# Reshaping a nanobody against sirohydrochlorin cobaltochelatase

The target is an archaeal sirohydrochlorin cobaltochelatase, possibly just one domain of it: MKRGFLLIDRGSREREASEELEIICNAVKAKGDYVFTEYCFLEVEPPYIEDGIAKCLKQDIDHLTIVPYFLYTG

The starting binder is a 122-residue nanobody: QVQLQESGGGLVQAGGSLRLSCAASGTILSLDVMGWYRQAPGKERELVAGITSSGKLYYADSVKGRFTISRDNAKNTVYLQMNSLKPEDTAVYYCAVLKFRGGPVIDAYFYWGQGTQVTVSS

Backbone model:
């Protein structure tokens, strides 16, 4: 089974949200359980959810795990 | 469960047209994506077109302007109108659904049809 990972956070004008999400995505990919990792934002700044889903649709994967990170941080 | 039934494939000369249909049984949510993928011999499966029940559209660059995806929400049926067909469009075309399941972690699974052969002769 080829698995993808999509991390969703709220956008922010006041923090470097993309840098944090990139670190998380890289760590998740390094564990080897996912062939594709990506992040996107619910609001405020791109990439938005629809952009993230579109990227996932282009990948050769069978399953997608979506993590609403904003529910756990905040 | 989602079950997918494809139709409309066949042999056509370059420049011609075909219309693929895919009827889905089961519950399709507004976030679920229905669409078409294709796989030519020796190549990876690639997205051709996708559509949500709310009407959001996705197209591969290679088919943009030539192919049109549409959906009949009453019938849970997705269509792919393929115009100006080229030999490089030759592939097995698969109907697909990306179906979302809720929870603290959202899982989404691809469900696939059996595929229909499209062959474009020069």
């Amino acid at each position: 089974m080829k698995r993808g990972f999509l991390l969703i956070d709220r956008g922010s004008r006041e923090r470097e949200a993309s840098e944090e999400l990139e670190i998380i995505c890289n760590a998740v990919k390094a564990k080897g359980d996912y062939v594709f990792t990506e992040y996107c934002f619910l609001e405020v700044e791109p990439p938005y959810i629809e952009d993230g889903i579109a990227k996932c649709l282009k990948q050769d994967i069978d399953h997608l795990t979506i993590v609403p990170y904003f529910l756990y941080t905040g | 469960q989602v079950q997918l039934q494809e139709s409309g494939g066949g042999l056509v000369q370059a420049g011609g047209s075909l219309r693929l249909s895919c009827a889905a049984s089961g519950t399709i949510l507004s976030l679920d994506v229905m669409g078409w993928y294709r796989q030519a011999p020796g190549k990876e499966r690639e997205l051709v077109a996708g559509i949500t029940s709310s009407g959001k559209l996705y197209y591969a660059d290679s088919v943009k302007g030539r192919f049109t995806i549409s959906r009949d929400n009453a019938k849970n049926t997705v269509y792919l109108q393929m115009n100006s067909l080229k030999p490089e469009d030759t592939a097995v075309y698969y109907c697909a659904v990306l179906k979302f399941r809720g929870g603290p972690v959202i899982d989404a699974y691809f469900y696939w049809g059996q595929g229909t052969q499209v062959t474009v002769s020069s």

The site includes a target helix bearing Glu50, Asp51, Ile53, Ala54, Leu57 and Lys58, a loop from Asp60 to Asp62, and a strand from His63 to Pro68. The nanobody's CDR2 faces the helix, its framework meets Leu57 and the loop, and its CDR3 pairs with the strand through backbone hydrogen bonds.

All structures and binding outcomes here are computed predictions, and none has been measured. Numbering runs sequentially along each chain, without an antibody scheme. Each step makes swaps in the binder and is compared with the baseline, the best design so far.

## Step 1: phenylalanine 100 to leucine, tyrosine 109 to lysine

Q: In CDR3, Phe100 packs against target Ile53 and Ile66, and Tyr109 against target His63. What follows when both rings go?

A: Computed binding goes down, and the baseline stays. The variant has no reliable pose, so neither swap can be singled out.

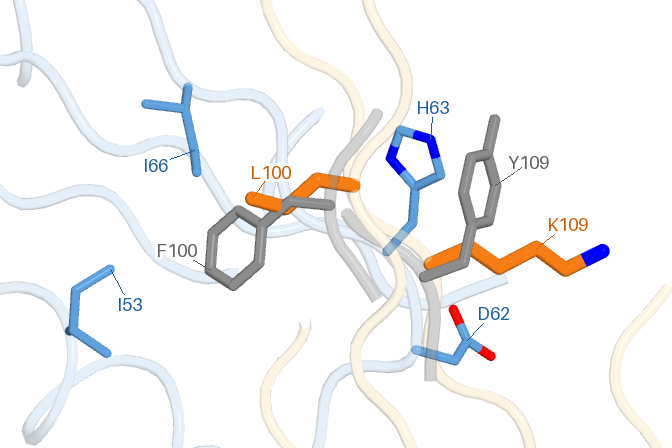
Phenylalanine 100 to leucine and tyrosine 109 to lysine near target Ile53, His63 and Ile66, with old side chains gray, new ones orange and target residues blue. In every panel, a dashed line is a polar contact in that particular model; the text goes by what most predictions agree on, which may be fewer bonds.

## Step 2: tyrosine 58 to arginine, leucine 98 to valine

Q: CDR2's Tyr58 rests on target Ala54 and Leu57, while CDR3's Leu98 grazes that Leu57. How do arginine and valine fare?

A: The calculation disfavors the pair, and it is dropped. Arginine might repel the nearby target Lys58, but the pose is too uncertain to tell.

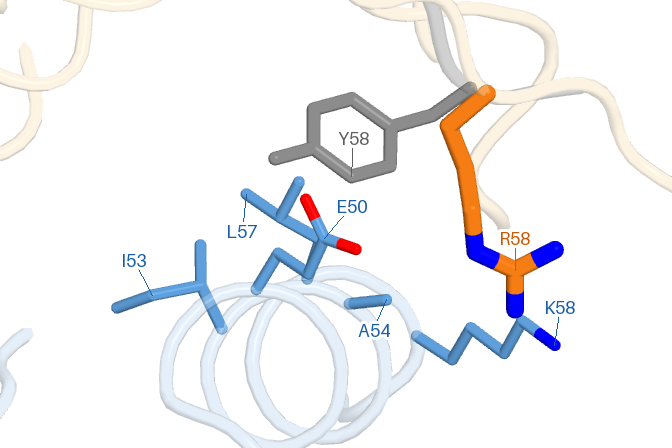
Tyrosine 58 to arginine, laid onto the baseline pose, near target Ala54, Leu57 and Lys58.

## Step 3: tyrosine 58 to tryptophan, phenylalanine 110 to threonine

Q: Tyr58 lies on the target helix. CDR3's Phe110 packs against target Leu57, Ile61 and Asp62, with a backbone bond to Asp62. What if one grows and the other shrinks?

A: The change is predicted to be neutral and is not kept. Trp58 only brushes target Ala54. Thr110 retains the backbone bond and adds a hydrogen bond to the target's Ile61 backbone, while binder Leu98 settles on Leu57, perhaps offsetting the lost ring.

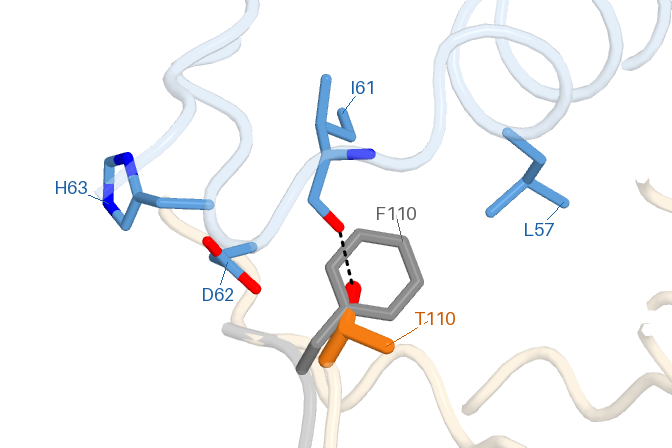
Phenylalanine 110 to threonine beside target Leu57, Ile61 and Asp62.

## Step 4: tyrosine 58 to threonine, proline 104 to leucine

Q: Tyr58 covers target Ala54 and Leu57, and CDR3's Pro104 bonds through its backbone to target Tyr72. What do these swaps do?

A: Computed binding holds level, so the baseline stands. Leu104 keeps the backbone bond, and Thr58 makes little contact. Binder Thr52 and Ser54 gain hydrogen bonds to target Glu50 as binder Lys56 loses its salt bridge there, apparently an even trade.

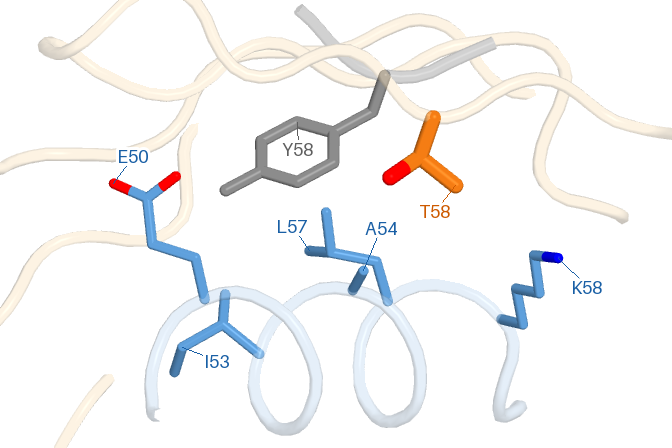
Tyrosine 58 to threonine near target Glu50, Ala54 and Lys58.

## Step 5: phenylalanine 100 to glutamate, tyrosine 109 to asparagine

Q: Can polar residues stand in for Phe100 on target Ile53 and Ile66, and for Tyr109 on target His63?

A: The pair is predicted to be deleterious and is discarded. No dependable pose emerges. A charge beside two isoleucines could be costly, as could losing the ring on the histidine.

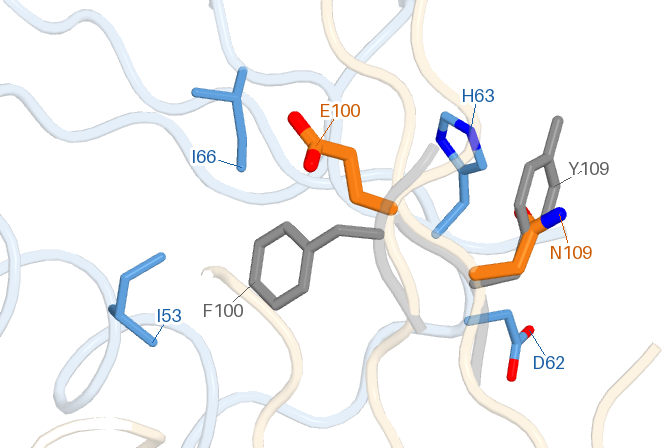
Phenylalanine 100 to glutamate and tyrosine 109 to asparagine near target Ile53, His63 and Ile66.

## Step 6: phenylalanine 100 to isoleucine, tyrosine 109 to arginine

Q: What if Phe100's place by the target isoleucines stays hydrophobic, while Tyr109's place on target His63 takes a long, positive side chain?

A: Computed binding falls, again without a settled pose, and the baseline remains. The two positions have so far changed only together, leaving their roles tangled.

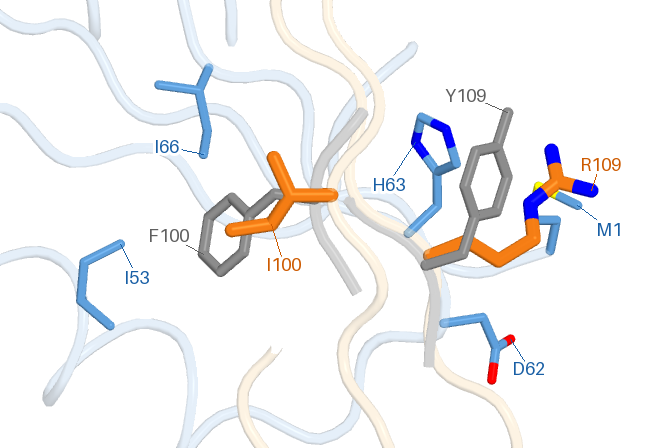
Phenylalanine 100 to isoleucine and tyrosine 109 to arginine near target Ile53, His63 and Ile66.

## Step 7: tyrosine 58 to aspartate, phenylalanine 100 to valine, phenylalanine 110 to leucine

Q: Between them, these rings touch target Ile53, Ala54, Leu57, Ile61, Asp62 and Ile66. What happens with smaller side chains?

A: The modelled interface is about as good, and the swaps are not kept. Asp58 forms a salt bridge with target Lys58, Leu110 still packs on Leu57 and Asp62, and Val100 makes no lasting contact. Phe100 thus looks dispensable, which casts suspicion on the loss of Tyr109 in earlier steps.

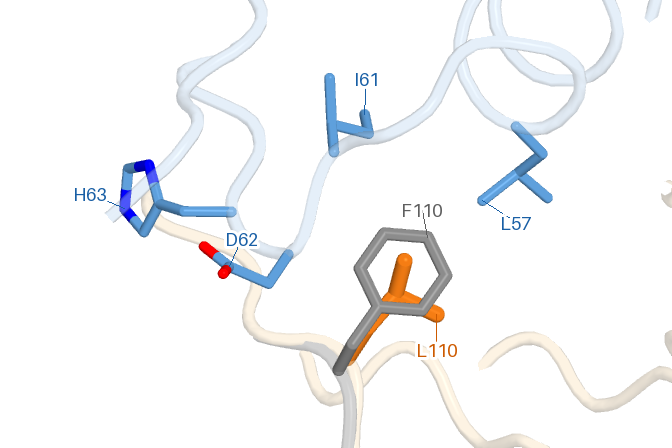
Phenylalanine 110 to leucine beside target Leu57, Ile61 and Asp62.

## Step 8: tyrosine 58 to valine, aspartate 107 to glutamate

Q: Tyr58 sits on target Ala54 and Leu57, and CDR3's Asp107 packs and hydrogen-bonds with target His63. What comes of a smaller hydrophobe and a longer acid?

A: Computed binding goes up, making this the baseline. Val58 packs on target Ala54, and Glu107 keeps the His63 contacts. Binder Thr52 and Ser54 bond to target Glu50, while binder Lys56 moves its salt bridge to Asp51. CDR2 may sit better, though either swap could be responsible.

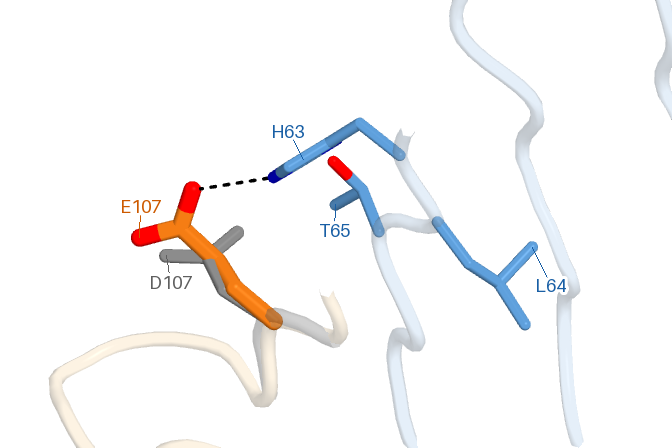
Aspartate 107 to glutamate beside target His63, Leu64 and Thr65.

## Step 9: threonine 52 to phenylalanine

Q: CDR2's Thr52 hydrogen-bonds to target Glu50. What does trading its hydroxyl for a ring do?

A: The modelled interface improves, and the swap is carried forward. Phe52 spreads over target Glu50, Ile53, Ala54 and Leu57. This lone swap earns the credit, probably because covering the helix's hydrophobic face outweighs the lost hydrogen bond.

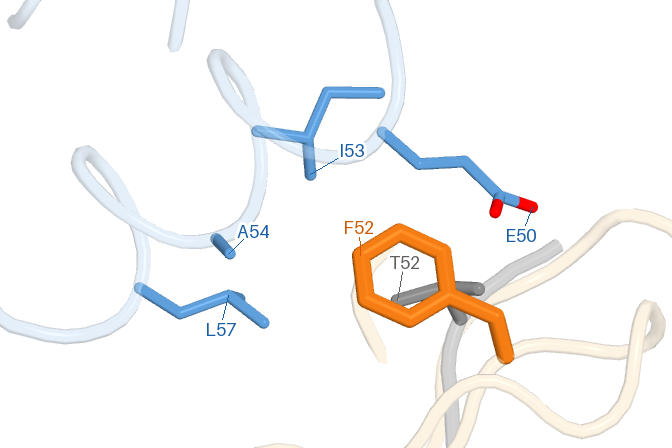
Threonine 52 to phenylalanine against target Glu50, Ile53, Ala54 and Leu57.

## Step 10: glycine 102 to proline, proline 104 to leucine

Q: In CDR3, Gly102 has no regular target contact, and Pro104 makes a backbone bond to target Tyr72. Does moving the proline matter?

A: The calculation shows no clear preference, so the baseline stays. Pro102 remains off the target, and Leu104 preserves the bond, which needs no particular side chain.

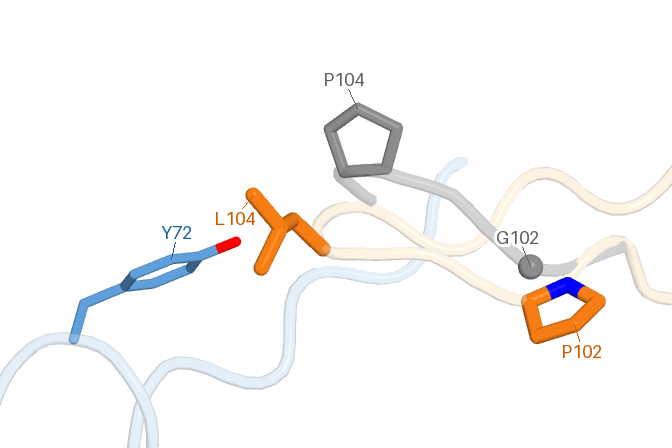
Glycine 102 to proline and proline 104 to leucine, with target Tyr72.

## Step 11: leucine 29 to serine, valine 105 to isoleucine

Q: CDR1's Leu29 has no steady partner, while CDR3's Val105 skims target Thr65, Ile66 and Val67. What do these swaps bring?

A: Their predicted effect is neutral, and neither is retained here. Ser29 stays out of contact. Ile105 packs on target Val67, but that extra packing seems to count for little.

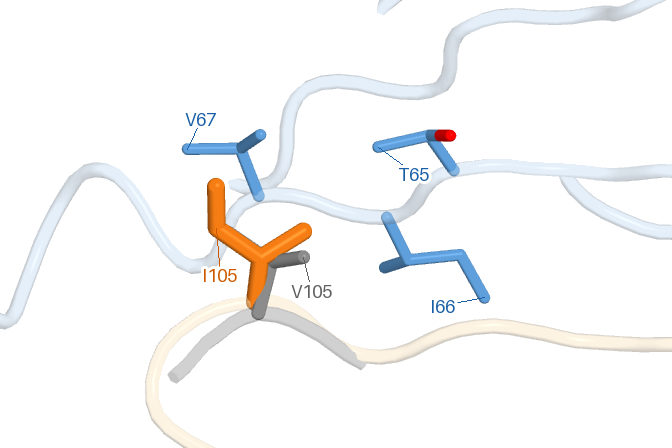
Valine 105 to isoleucine beside target Thr65, Ile66 and Val67.

## Step 12: leucine 98 to proline, phenylalanine 100 to tyrosine, tyrosine 109 to leucine

Q: Leu98 grazes target Ile53 and Leu57, Phe100 packs on Ile53 and Ile66, and Tyr109 on His63. How does this CDR3 trio respond?

A: The modelled interface deteriorates, leaving the baseline in place. Pro98 loses contact, Tyr100 keeps only Ile66, and Leu109 hardly reaches His63. Binder Phe52 also leaves target Leu57, so thinner packing in several places may explain the drop.

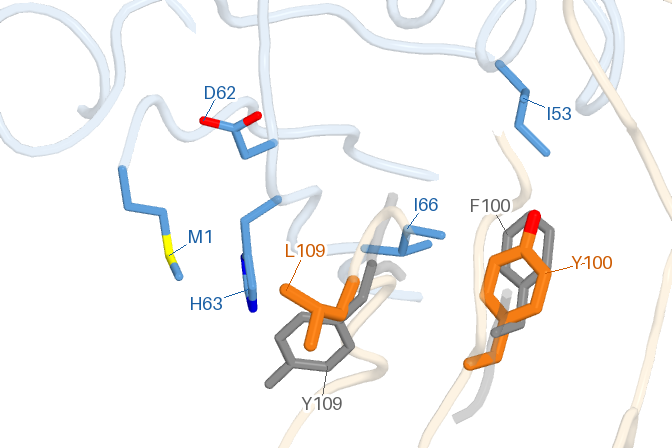
Phenylalanine 100 to tyrosine and tyrosine 109 to leucine near target Ile53, His63 and Ile66.

## Step 13: serine 53 to glycine, lysine 56 to arginine, valine 105 to isoleucine

Q: In CDR2, Ser53 has no steady contact, while Lys56 packs on target Glu50 and forms a salt bridge with Asp51. Val105 skims the target strand. What happens when all change?

A: The calculation favors the set, which becomes the baseline. Arg56 keeps the salt bridge and packs on both acids, Ile105 meets target Val67, and Gly53 stays clear. Ile105 brought no evident gain in step 11, which points toward CDR2, plausibly arginine's broad charged group.

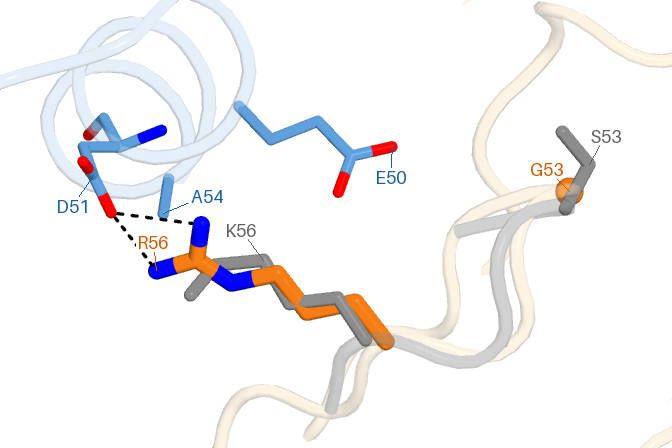
Lysine 56 to arginine and serine 53 to glycine near target Glu50, Asp51 and Ala54.

## Step 14: phenylalanine 100 to proline, arginine 101 to tyrosine

Q: Phe100 packs on target Ile53 and Ile66, and its neighbor Arg101 has no stable contact. What do proline and tyrosine do here?

A: The pair is predicted to be beneficial and joins the baseline. Neither new residue holds a target contact, but binder Glu107 gains packing on target His63 and Thr65, and binder Val58 on Ala54. Proline might steady CDR3, though the contacts alone do not explain the gain.

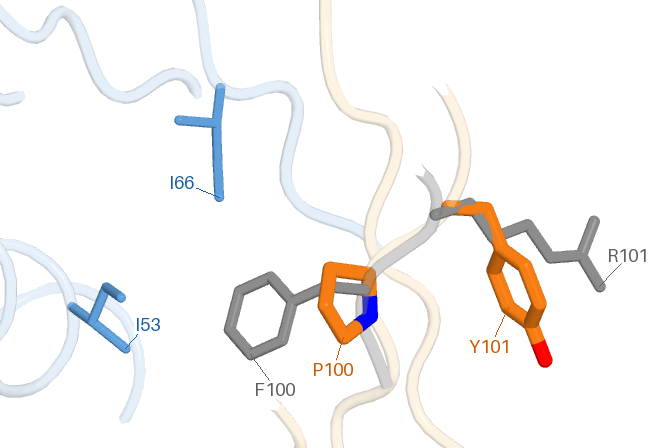
Phenylalanine 100 to proline and arginine 101 to tyrosine, with target Ile53 and Ile66.

## Step 15: serine 54 to threonine, leucine 98 to phenylalanine

Q: Ser54 hydrogen-bonds to target Glu50, and Leu98 lightly touches target Ile53, Leu57 and Leu64. What does extra bulk do?

A: Computed binding declines, and the swaps are set aside. Thr54 keeps its bond and Phe98 packs on all three hydrophobic residues, yet binder Phe110 loses its backbone bond to target Asp62. The added ring may push CDR3 off the strand.

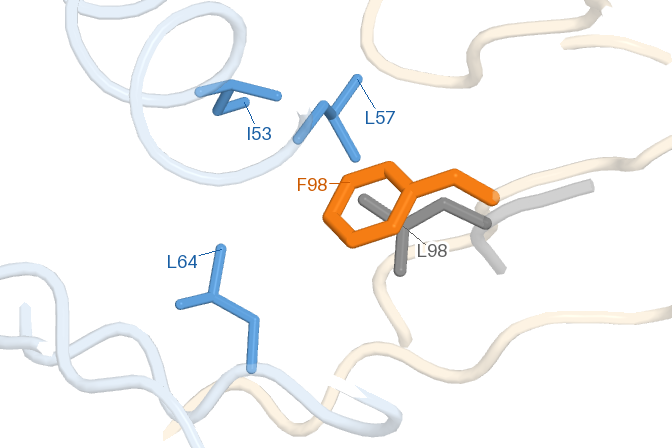
Leucine 98 to phenylalanine among target Ile53, Leu57 and Leu64.

## Step 16: phenylalanine 52 to leucine, glutamate 107 to glycine, alanine 108 to phenylalanine

Q: Phe52 covers the target helix, Glu107 bonds to target His63 and Thr65, and Ala108 pairs with the target's Leu64 backbone. How does redistributing their bulk fare?

A: The modelled interface deteriorates sharply, so the baseline holds. Leu52 packs only on target Glu50, and Gly107 loses the hydrogen bonds. Phe108 keeps its backbone bond and packs on target Leu64 and Ile66, but binder Ile106 loses its Ile66 packing and binder Phe110 its Asp62 bond. The strand pairing appears disturbed.

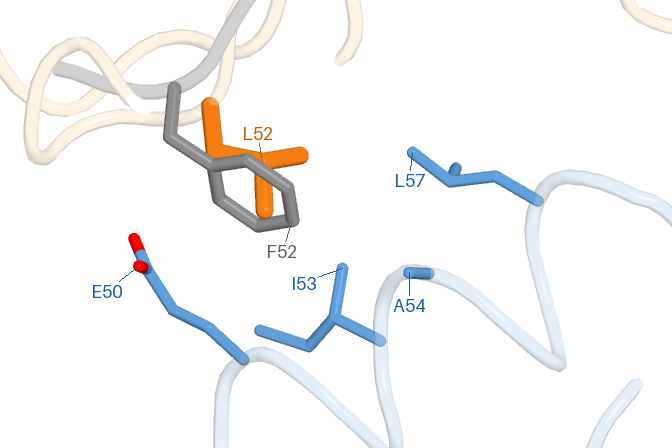
Phenylalanine 52 to leucine beside target Glu50, Ile53, Ala54 and Leu57.

## Step 17: isoleucine 105 to leucine, phenylalanine 110 to lysine

Q: Ile105 now only skims the target strand, while Phe110 packs on target Leu57, Ile61 and Asp62. What follows from leucine and a positive charge?

A: The calculation disfavors this variant, and it is dropped. Leu105 packs on target Val67. Lys110 bonds to the target backbone at Ile61 and Asp62 but gives up packing on Leu57 and Ile61. Threonine did likewise without a predicted penalty in step 3, so lysine's charge or length, or Leu105, may be the cause.

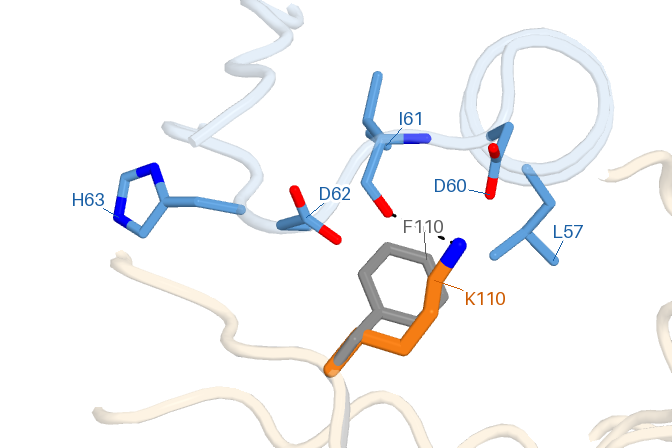
Phenylalanine 110 to lysine near target Leu57, Asp60, Ile61 and Asp62.

## Step 18: phenylalanine 52 to leucine, phenylalanine 110 to leucine

Q: Phe52 spans the target helix from Glu50 to Leu57, and Phe110 lies between Leu57 and the target loop. How does leucine do at both?

A: Computed binding is essentially unchanged, and the baseline stays. Leu110 reproduces the ring's contacts. Leu52 packs only on target Glu50, but the backbones of binder Gly53 and Ser54 bond to that residue, perhaps compensating. This suggests that step 16's large drop came mainly from positions 107 and 108.

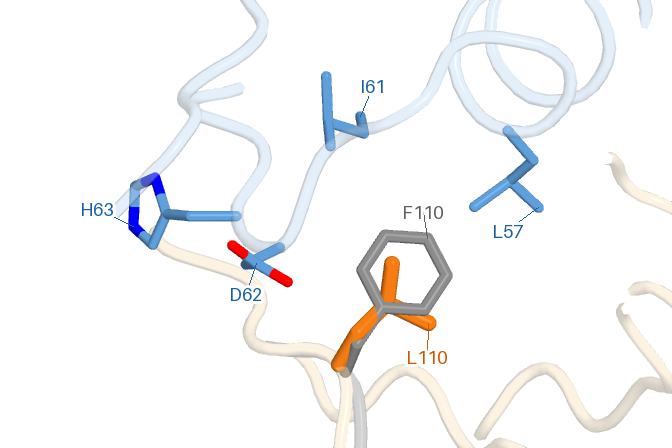
Phenylalanine 110 to leucine against target Leu57, Ile61 and Asp62.

## The resulting design

The best design comes from step 14 and carries the swaps of steps 8, 9, 13 and 14. Its computed binding is far above the start's, and its interface is confidently predicted.

Its sequence is: QVQLQESGGGLVQAGGSLRLSCAASGTILSLDVMGWYRQAPGKERELVAGIFGSGRLVYADSVKGRFTISRDNAKNTVYLQMNSLKPEDTAVYYCAVLKPYGGPIIEAYFYWGQGTQVTVSS

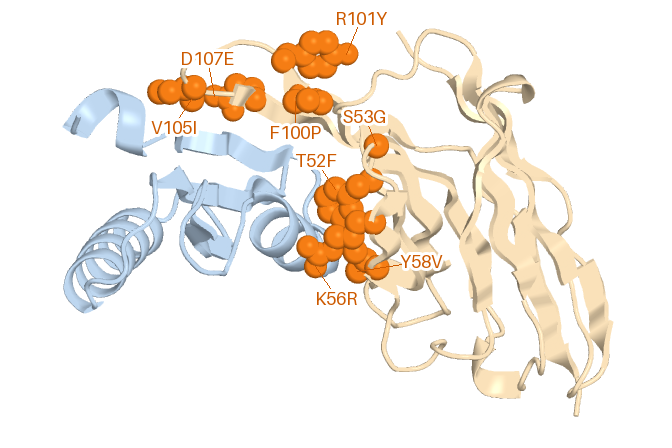
The whole final complex, with the target pale blue, the binder pale orange and side chains that differ from the start as orange spheres.

## What the target wants from a binder

On the target helix, the predictions favor a large hydrophobe at binder position 52, with phenylalanine beating threonine and leucine appearing workable. The best design surrounds it with Ser54 bonding to target Glu50, Arg56 pairing with Asp51 and a small Val58 on Ala54. In the framework, Tyr37 and Leu47 meet target Leu57, and Arg45 forms salt bridges with Asp60 and Asp62; these were never varied.

Along the target strand, the predictions favor intact backbone pairing from binder Ile106, Ala108 and Phe110 to target Ile66, Leu64 and Asp62. That goes with an acid at 107 and tyrosine at 109, both against target His63, and an uncharged residue such as phenylalanine or leucine at 110. Position 100 need not touch the target.

The calculation disfavors every variant that replaces Tyr109 or Leu98, along with those carrying lysine at 110, arginine at 58, or glycine at 107 with a bulky 108. All of these came with other swaps, so the blame is inferred. Above all, avoid adding packing at the cost of the backbone bonds to the target strand.